The target is the toxin RelE from Nevskia soli.

Target sequence: MRCLFAARAEADLEEIGDYIAEDNPARAKSFIIELRERCKHIADMPRAYPLRPEIAPDIRTVATGNYVIFYSVHADHVLIERIAHGARNVEDMF

Starting minibinder sequence: SIENLTPDDKELLAELAEGIAFLAEELADLAEEIEELEASGGDASDAVFQFNRELESFNYASEMFKEVMAK

This is the structural model for those sequences.
């Protein structure tokens, strides 16, 4: 199944990378690569992770490190909708 | 029973089985990482957070697998 990134998820990745790069530029680069690879792996088993209807209809979540990937499953692709730090308030994201 | 499973049900079982196997391996690796960090006085908080979230996902996928098989 294909993995697509929403425009807001691409912005989230940039913000995460910029935040980490303030103190550790090398780690920011490697971590963004790891996040993207984890997102692509979701498309191999898109329904294996829990639905979170309390966040939004059709949203599922995957944790990696202290970050959470928010995605939805469509007929022929997974859409990565948001990526955020686990401590972030999800109410303002959806 | 298997005779009640649609083609999509069989595809879902394959996805769930792959997810369960992947998560079991990650949980084992994370448990080892946590043990090593704690033994060395390191900070295991990130690994513990990830372990607990992946355990929740493992349990979800396992429960869904059972539900599909019960059809």
């Amino acid at each position: 199944m294909r993995c697509l990134f929403a425009a807001r998820a691409e912005a989230d990745l940039e913000e995460i990378g910029d935040y980490i790069a303030e103190d550790n530029p090398a780690r920011a680069k490697s971590f963004i690569i790891e996040l993207r690879e984890r997102c692509k792996h979701i498309a191999d088993m898109p329904r294996a992770y829990p639905l979170r209807p309390e966040i939004a209809p059709d949203i599922r979540t995957v944790a990696t490190g202290n970050y959470v990937i928010f995605y939805s499953v469509h007929a022929d692709h997974v859409l990565i909708e948001r990526i955020a730090h686990g401590a972030r308030n999800v109410e303002d994201m959806f | 029973s298997i005779e009640n499973l649609t083609p999509d049900d069989k595809e879902l079982l394959a996805e769930l089985a792959e997810g369960i196997a992947f998560l079991a391996e990650e949980l084992a690796d994370l448990a080892e990482e946590i043990e090593e960090l704690e033994a060395s006085g390191g900070d295991a908080s990130d690994a513990v957070f990830q372990f607990n979230r992946e355990l929740e996902s493992f349990n979800y996928a396992s429960e869904m697998f059972k539900e599909v098989m019960a059809k």

Nothing here was tested at the bench, and all structures and effects on binding are computed predictions.

## Mutant 1: L16I

Predicted engagement of the target by the L16I mutant waned sharply. The binder's Leu16, in the first helix, had only grazed target Arg47 and Ala48, yet with isoleucine the binder could not be placed reliably. Such light contacts hardly explain the loss, though branching close to the backbone may have disturbed the helix's fit. The starting design remained the running best.

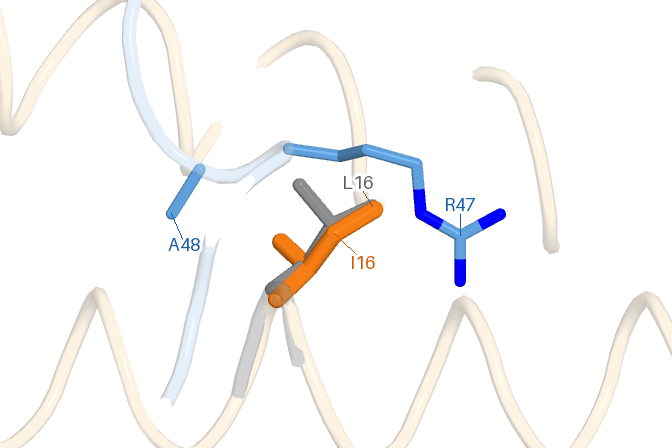
L16I beside target Arg47 and Ala48, with the old side chain gray, the new one orange and target residues blue. Throughout, dashed lines are the polar contacts of just the one model drawn; the text follows the consensus of the predictions, so the two can differ.

## Mutant 2: D46Q and E56R

Two changes were made to the binder's second helix, D46Q and E56R, and the predicted outcome for binding was a decline. Asp46 had hydrogen-bonded to target Asn66, which the longer glutamine only brushed. Glu56 had formed a salt bridge with target Arg52, whereas arginine, now matching that charge, found no partner. Either loss could have mattered, and neither mutation was kept.

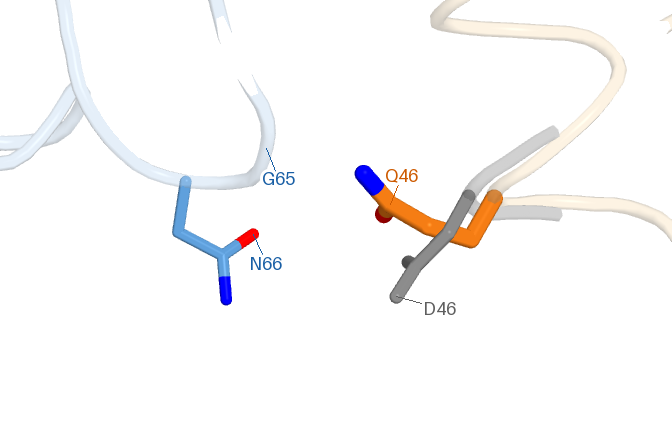
D46Q near target Gly65 and Asn66, with the old binder superimposed on the new pose.

## Mutant 3: D8S and E26P

With D8S and E26P, modelled interaction with the target was strongly disfavored. Two salt bridges from the first helix disappeared: Asp8 to target Arg47, and Glu26 to target Arg38. Proline also lacks the backbone hydrogen that a helix needs, so the damage may have been structural too. The pair was dropped.

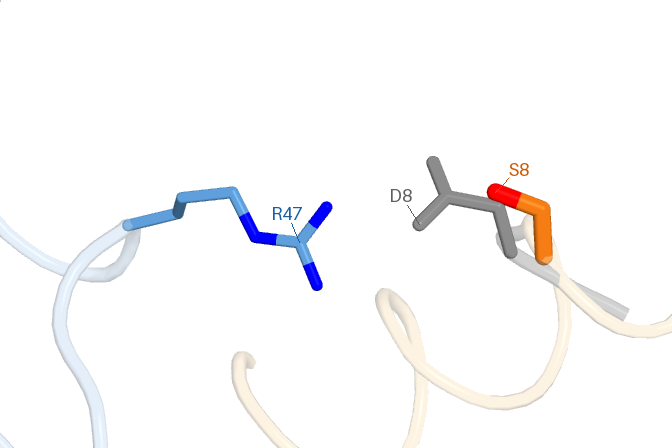
D8S beside target Arg47.

## Mutant 4: E15D and E56R

E15D with E56R was predicted to be very unfavorable for binding. Asp15 preserved the glutamate's contacts, lying against target Met45 and Pro46 and engaging both the backbone and the charge of Arg47. The binder's Arg56 again lacked the bridge to target Arg52, and its Tyr60 lost a hydrogen bond to target Arg60. The charge reversal was a recurring suspect, although a shorter reach at position 15 may have added strain. Both were discarded.

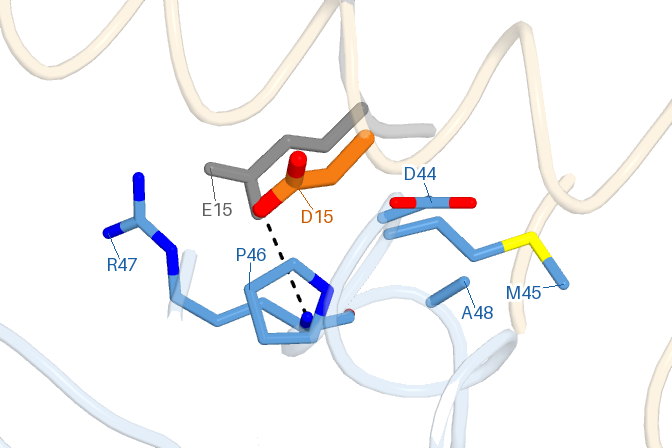
E15D among target Asp44, Met45, Pro46, Arg47 and Ala48.

## Mutant 5: D8E

Against the target, the D8E form was predicted to perform on a par with the running best. The longer acid gave up the salt bridge to target Arg47, while the binder's Glu15 settled more closely against that arginine. The bridge from position 8 therefore seemed dispensable. Asp8 stayed.

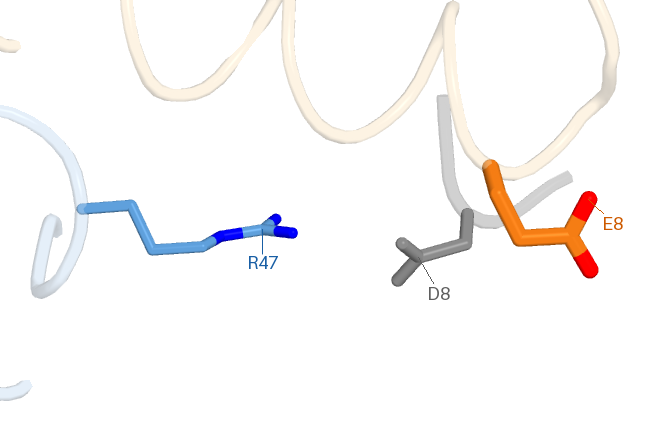
D8E next to target Arg47.

## Mutant 6: E56D

Judged against the running best, the E56D mutant's computed hold was neither firmer nor looser. Aspartate maintained the salt bridge to target Arg52, and the binder's Ser57 gained contact with target Pro50. Negative charge appeared to matter more than length here. Glu56 was retained.

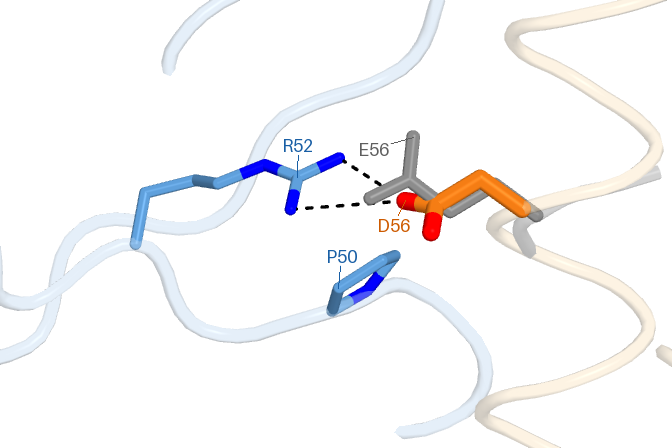
E56D with target Pro50 and Arg52.

## Mutant 7: L12F

Predicted engagement by the L12F mutant persisted essentially unchanged. Phenylalanine rested against target Arg47 just as leucine had. An arginine's hydrocarbon stem and flat tip can accommodate either nonpolar group, which may explain the tolerance. The mutation was not adopted.

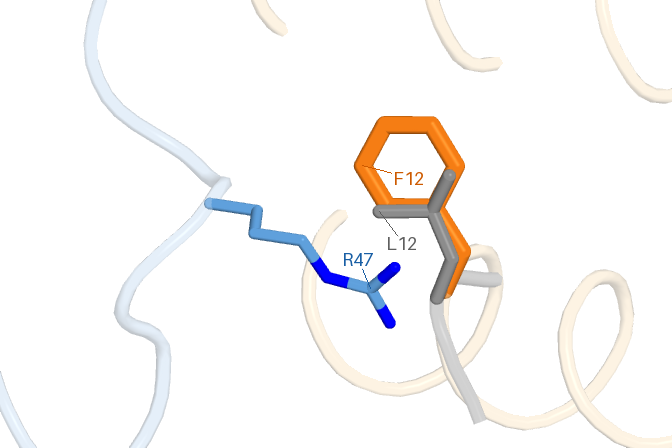
L12F alongside target Arg47.

## Mutant 8: D8E and L12E

The binder received D8E and L12E, and predicted binding declined steeply. Both original residues had contacted target Arg47, but the mutant had no dependable placement. Since D8E alone was neutral, suspicion fell on L12E or the combination. An acid near an arginine sounds attractive, yet it probably could not replace leucine's nonpolar surface. The starting design still led.

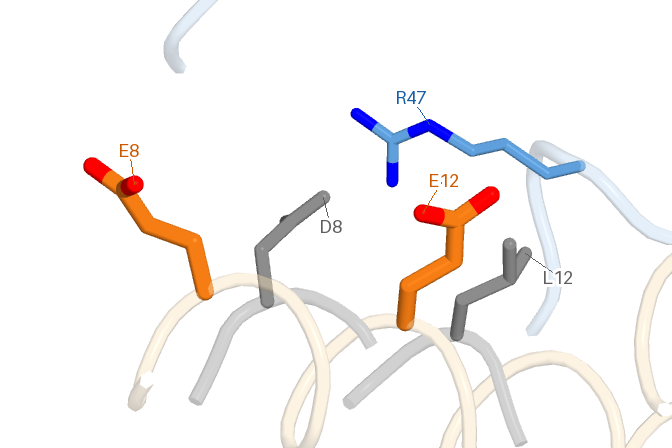
L12E and D8E near target Arg47.

## Mutant 9: E35A and R53H

Under E35A and R53H, modelled interaction with the target was favored. Position 35 had no lasting target contact with either side chain. The binder's Arg53 had leaned on target Ala63 while sitting near the positive Arg52; histidine, mostly uncharged, kept the contact without the like-charge pairing. Relieved repulsion is a plausible reason, though alanine may also have steadied the first helix. This mutant became the running best despite losing the bridge from its Asp8 to target Arg47.

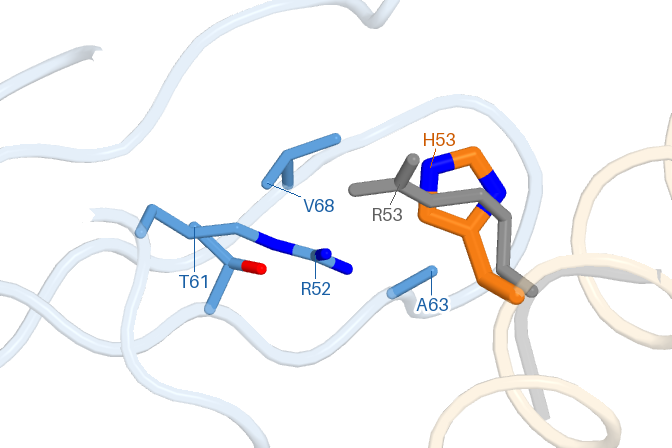
R53H among target Arg52, Thr61, Ala63 and Val68.

## Mutant 10: L23N and F49A

L23N with F49A was unfavorable for predicted binding. Position 23 only skimmed target Tyr49, before and after. The binder's Phe49 had covered target Asn66, Val68 and Gly86, a patch that alanine left bare, and its Asp46 also let go of Asn66. Losing the ring seemed the likelier cause, although the mutations were not separated. Neither was carried forward.

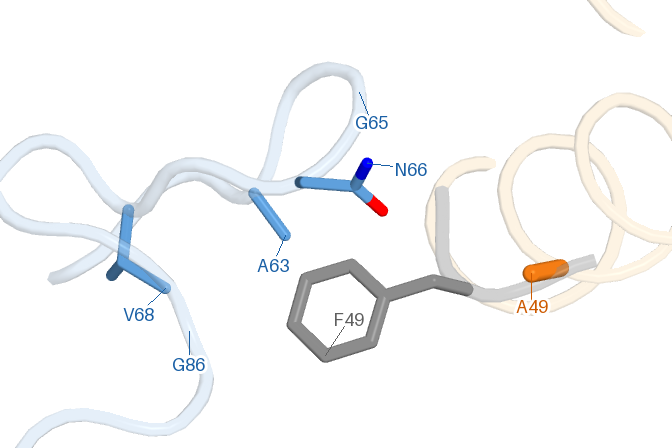
F49A facing target Ala63, Gly65, Asn66, Val68 and Gly86.

## Mutant 11: L16P and D46L

The form carrying L16P and D46L was predicted to perform far worse than the running best, and no trustworthy complex emerged. Proline could have kinked the first helix near target Arg47 and Ala48, while leucine's side chain cannot make the hydrogen bond that Asp46 had offered target Asn66. The pair was rejected.

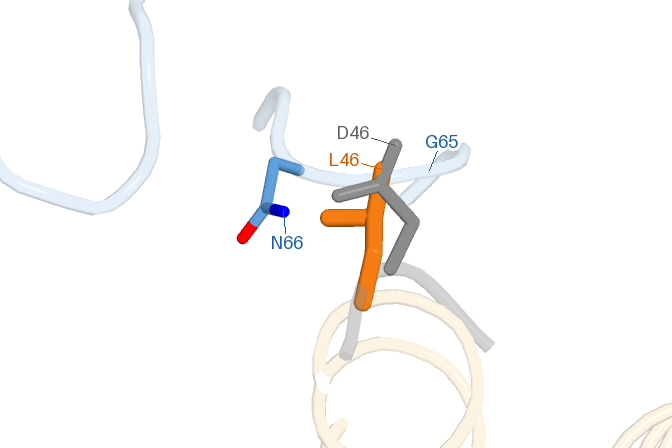
D46L near target Gly65 and Asn66, with the mutant superimposed on the earlier design's pose.

## Mutant 12: E54D

Judged against the running best, the E54D mutant's predicted hold was firmer. The shorter acid in the second helix still bridged to target Arg38. Elsewhere, the binder's Leu23 closed onto target Tyr49 and its Asp8 regained target Arg47, although its Glu15 lay less snugly against that arginine. Aspartate may have let the helices seat better while preserving the charge pair. E54D joined the running best.

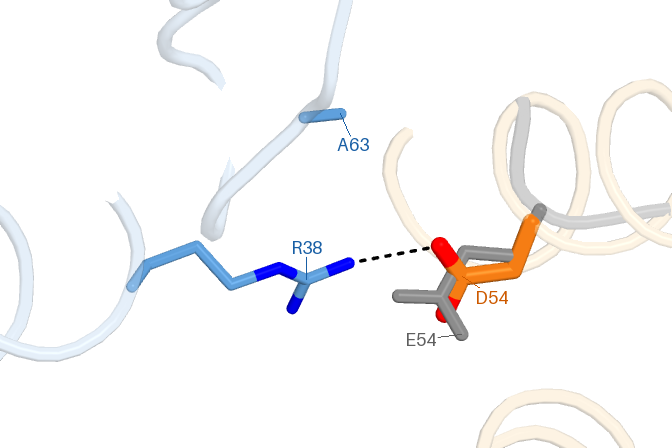
E54D with target Arg38 and Ala63.

## Mutant 13: E32K and F65Y

With E32K and F65Y, computed engagement of the target intensified. Neither position, one in each helix, touched the target consistently before or after, so the contacts do not explain the gain. Lysine might have eased repulsion within this very acidic binder, but that is conjecture. Both mutations entered the running best.

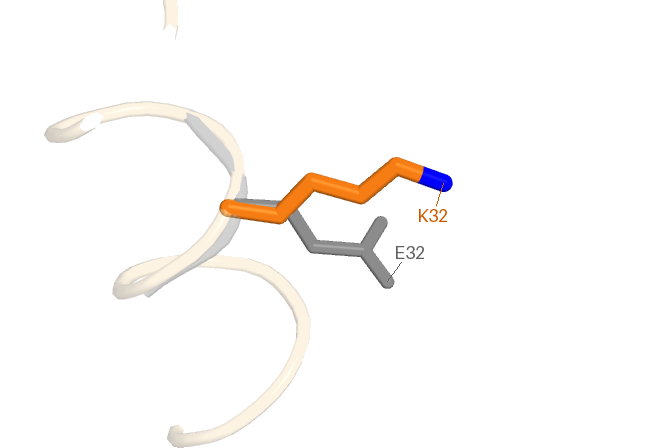
E32K, with no target residue near enough to be drawn.

## Mutant 14: L12D and Y60S

L12D and Y60S were introduced, and the predicted outcome was a large decline. Asp12 abandoned the leucine's contact with target Arg47. The binder's Tyr60 had spread over target Ala48, Tyr49 and Pro50 and hydrogen-bonded to Arg60, none of which serine managed. The binder's Glu15 also shifted from target Met45 and Pro46 toward Arg60, suggesting that the interface had slipped once two bulky supports were gone. Neither mutation survived.

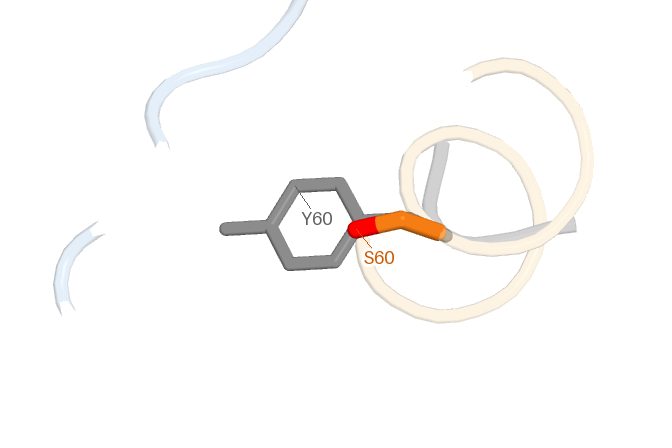
Y60S, with the old binder superimposed on the new pose and no target residue close enough to show.

## Mutant 15: L12F and S45N

Under L12F and S45N, modelled interaction was largely unaffected. Phe12 again took over the leucine's place against target Arg47. Asn45, like the serine before it, merely brushed target Asn66, so the larger polar group apparently added little. The running best stood.

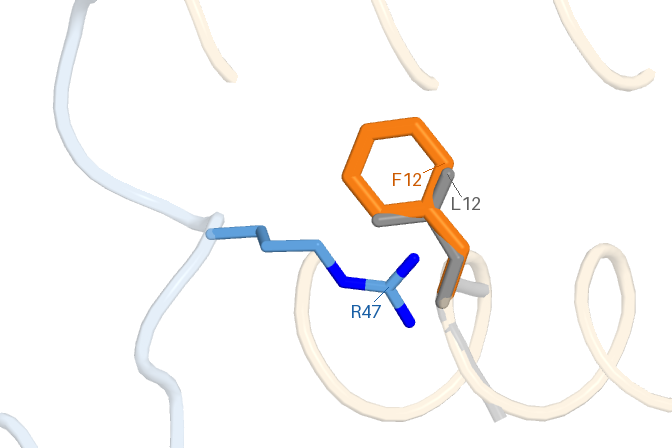
L12F next to target Arg47.

## Mutant 16: G19N and D46E

G19N with D46E was predicted to be highly unfavorable for binding, and the binder's position became uncertain. Its Gly19 had sat just within reach of target Met45 and Ala48, where an added side chain might collide. Its Asp46 had nestled against target Gly65 and Asn66, and glutamate may have overshot the hydrogen bond. The two effects could not be separated, and both mutations were set aside.

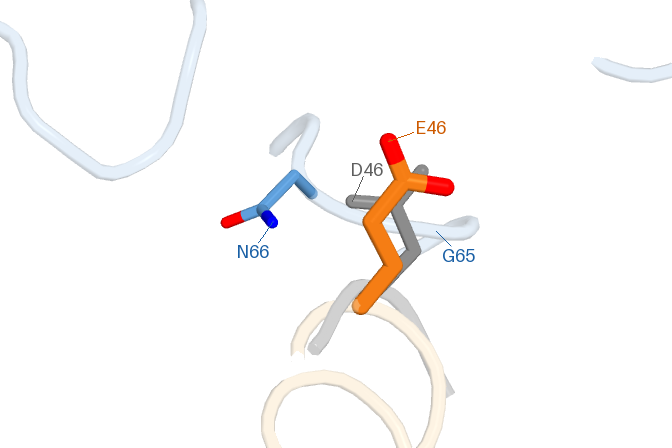
D46E beside target Gly65 and Asn66, with the mutant overlaid on the earlier design's pose.

## Mutant 17: A21E and Q50E

The A21E and Q50E form performed about as well as the running best in the predictions. Position 21 stayed clear of the target. Glu50 kept the glutamine's contacts with target Ala63, Thr64 and Gly65, including the hydrogen bond to the Gly65 backbone, and added a salt bridge to Arg38. However, the binder's Glu26 lost its own bridge to that arginine, so one acid seemingly just replaced another. Neither was adopted.

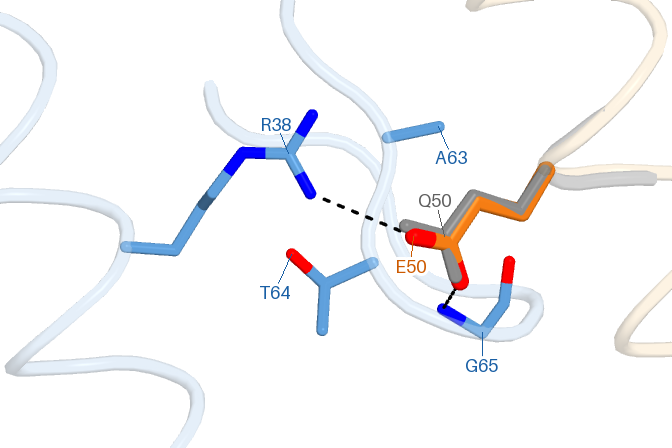
Q50E among target Arg38, Ala63, Thr64 and Gly65.

## Mutant 18: E18A and Y60W

With E18A and Y60W, the predicted hold was about as firm as that of the running best. Ala18 still touched target Met45 and removed a negative charge near target Asp44. Trp60 covered target Ala48, Tyr49 and Pro50 but lacked the tyrosine's hydrogen bond to Arg60. Gains and losses may have cancelled, or each may have been small. The running best was unchanged.

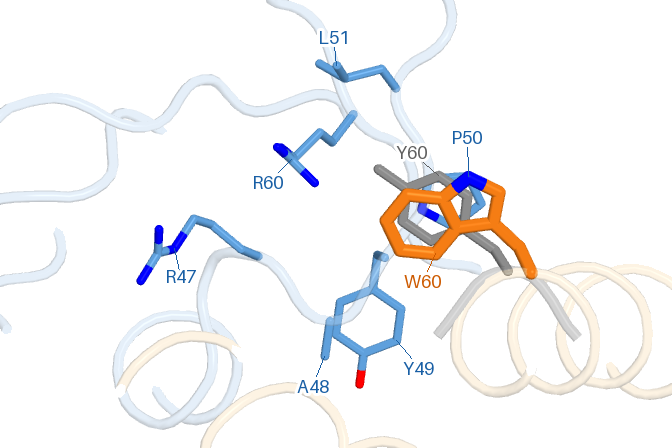
Y60W with target Arg47, Ala48, Tyr49, Pro50, Leu51 and Arg60.

## Mutant 19: F22A and H53Y

Modelled engagement by the F22A and H53Y mutant waned. The binder's Phe22 had lain against target His41 and Met45, whereas alanine reached only Met45. Tyr53 went beyond the histidine's contact with target Ala63, touching Val62 and Val68 and hydrogen-bonding to Thr61. Meanwhile, the binder's Tyr60 lost touch with target Ala48. The lost phenyl ring may have outweighed the new contacts, or the larger tyrosine may have displaced the second helix. Both were left out.

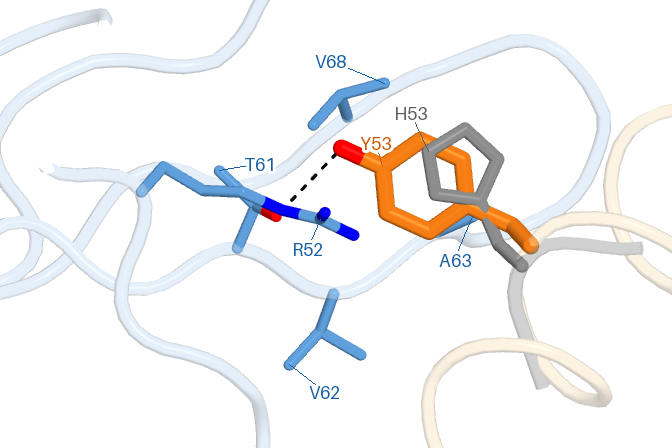
H53Y among target Arg52, Thr61, Val62, Ala63 and Val68.

## The resulting binder

The best design overall was mutant 13, carrying E32K, E35A, R53H, E54D and F65Y. It was predicted to bind far better than the start, with a confidently modelled interface.

Final sequence: SIENLTPDDKELLAELAEGIAFLAEELADLAKEIAELEASGGDASDAVFQFNHDLESFNYASEMYKEVMAK

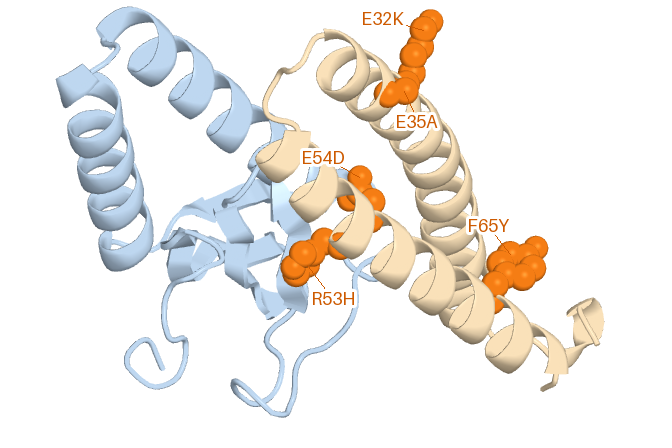
The whole final complex, with the target pale blue, the binder pale orange and side chains that differ from the start as orange spheres.

## What the target wants

The predictions favored acids facing the target's arginines: binder Glu15 at Arg47, Glu26 and Asp54 at Arg38, and either acid at position 56 opposite Arg52. Aspartate outperformed glutamate at 54, while the bridge from Asp8 appeared optional. At position 53, near target Arg52, they leaned toward histidine over arginine.

They also favored nonpolar bulk among those charges: leucine or phenylalanine at binder position 12 against target Arg47, Phe22 over target His41 and Met45, Phe49 over the patch around target Val68, and tyrosine or tryptophan at 60 across target Ala48 to Pro50. The binder's Asp46, and glutamine or glutamate at 50, supplied hydrogen bonds to the target's Gly65–Asn66 loop.

Designs fared worse in the predictions when they put proline in the first helix, an acid at 12 or arginine at 56, shrank the interface aromatics, or replaced Asp46, though all these changes came paired with others. Leu16 and Gly19 also seemed best left alone: despite their faint contacts, every mutant that altered either lost its reliable fit to the target.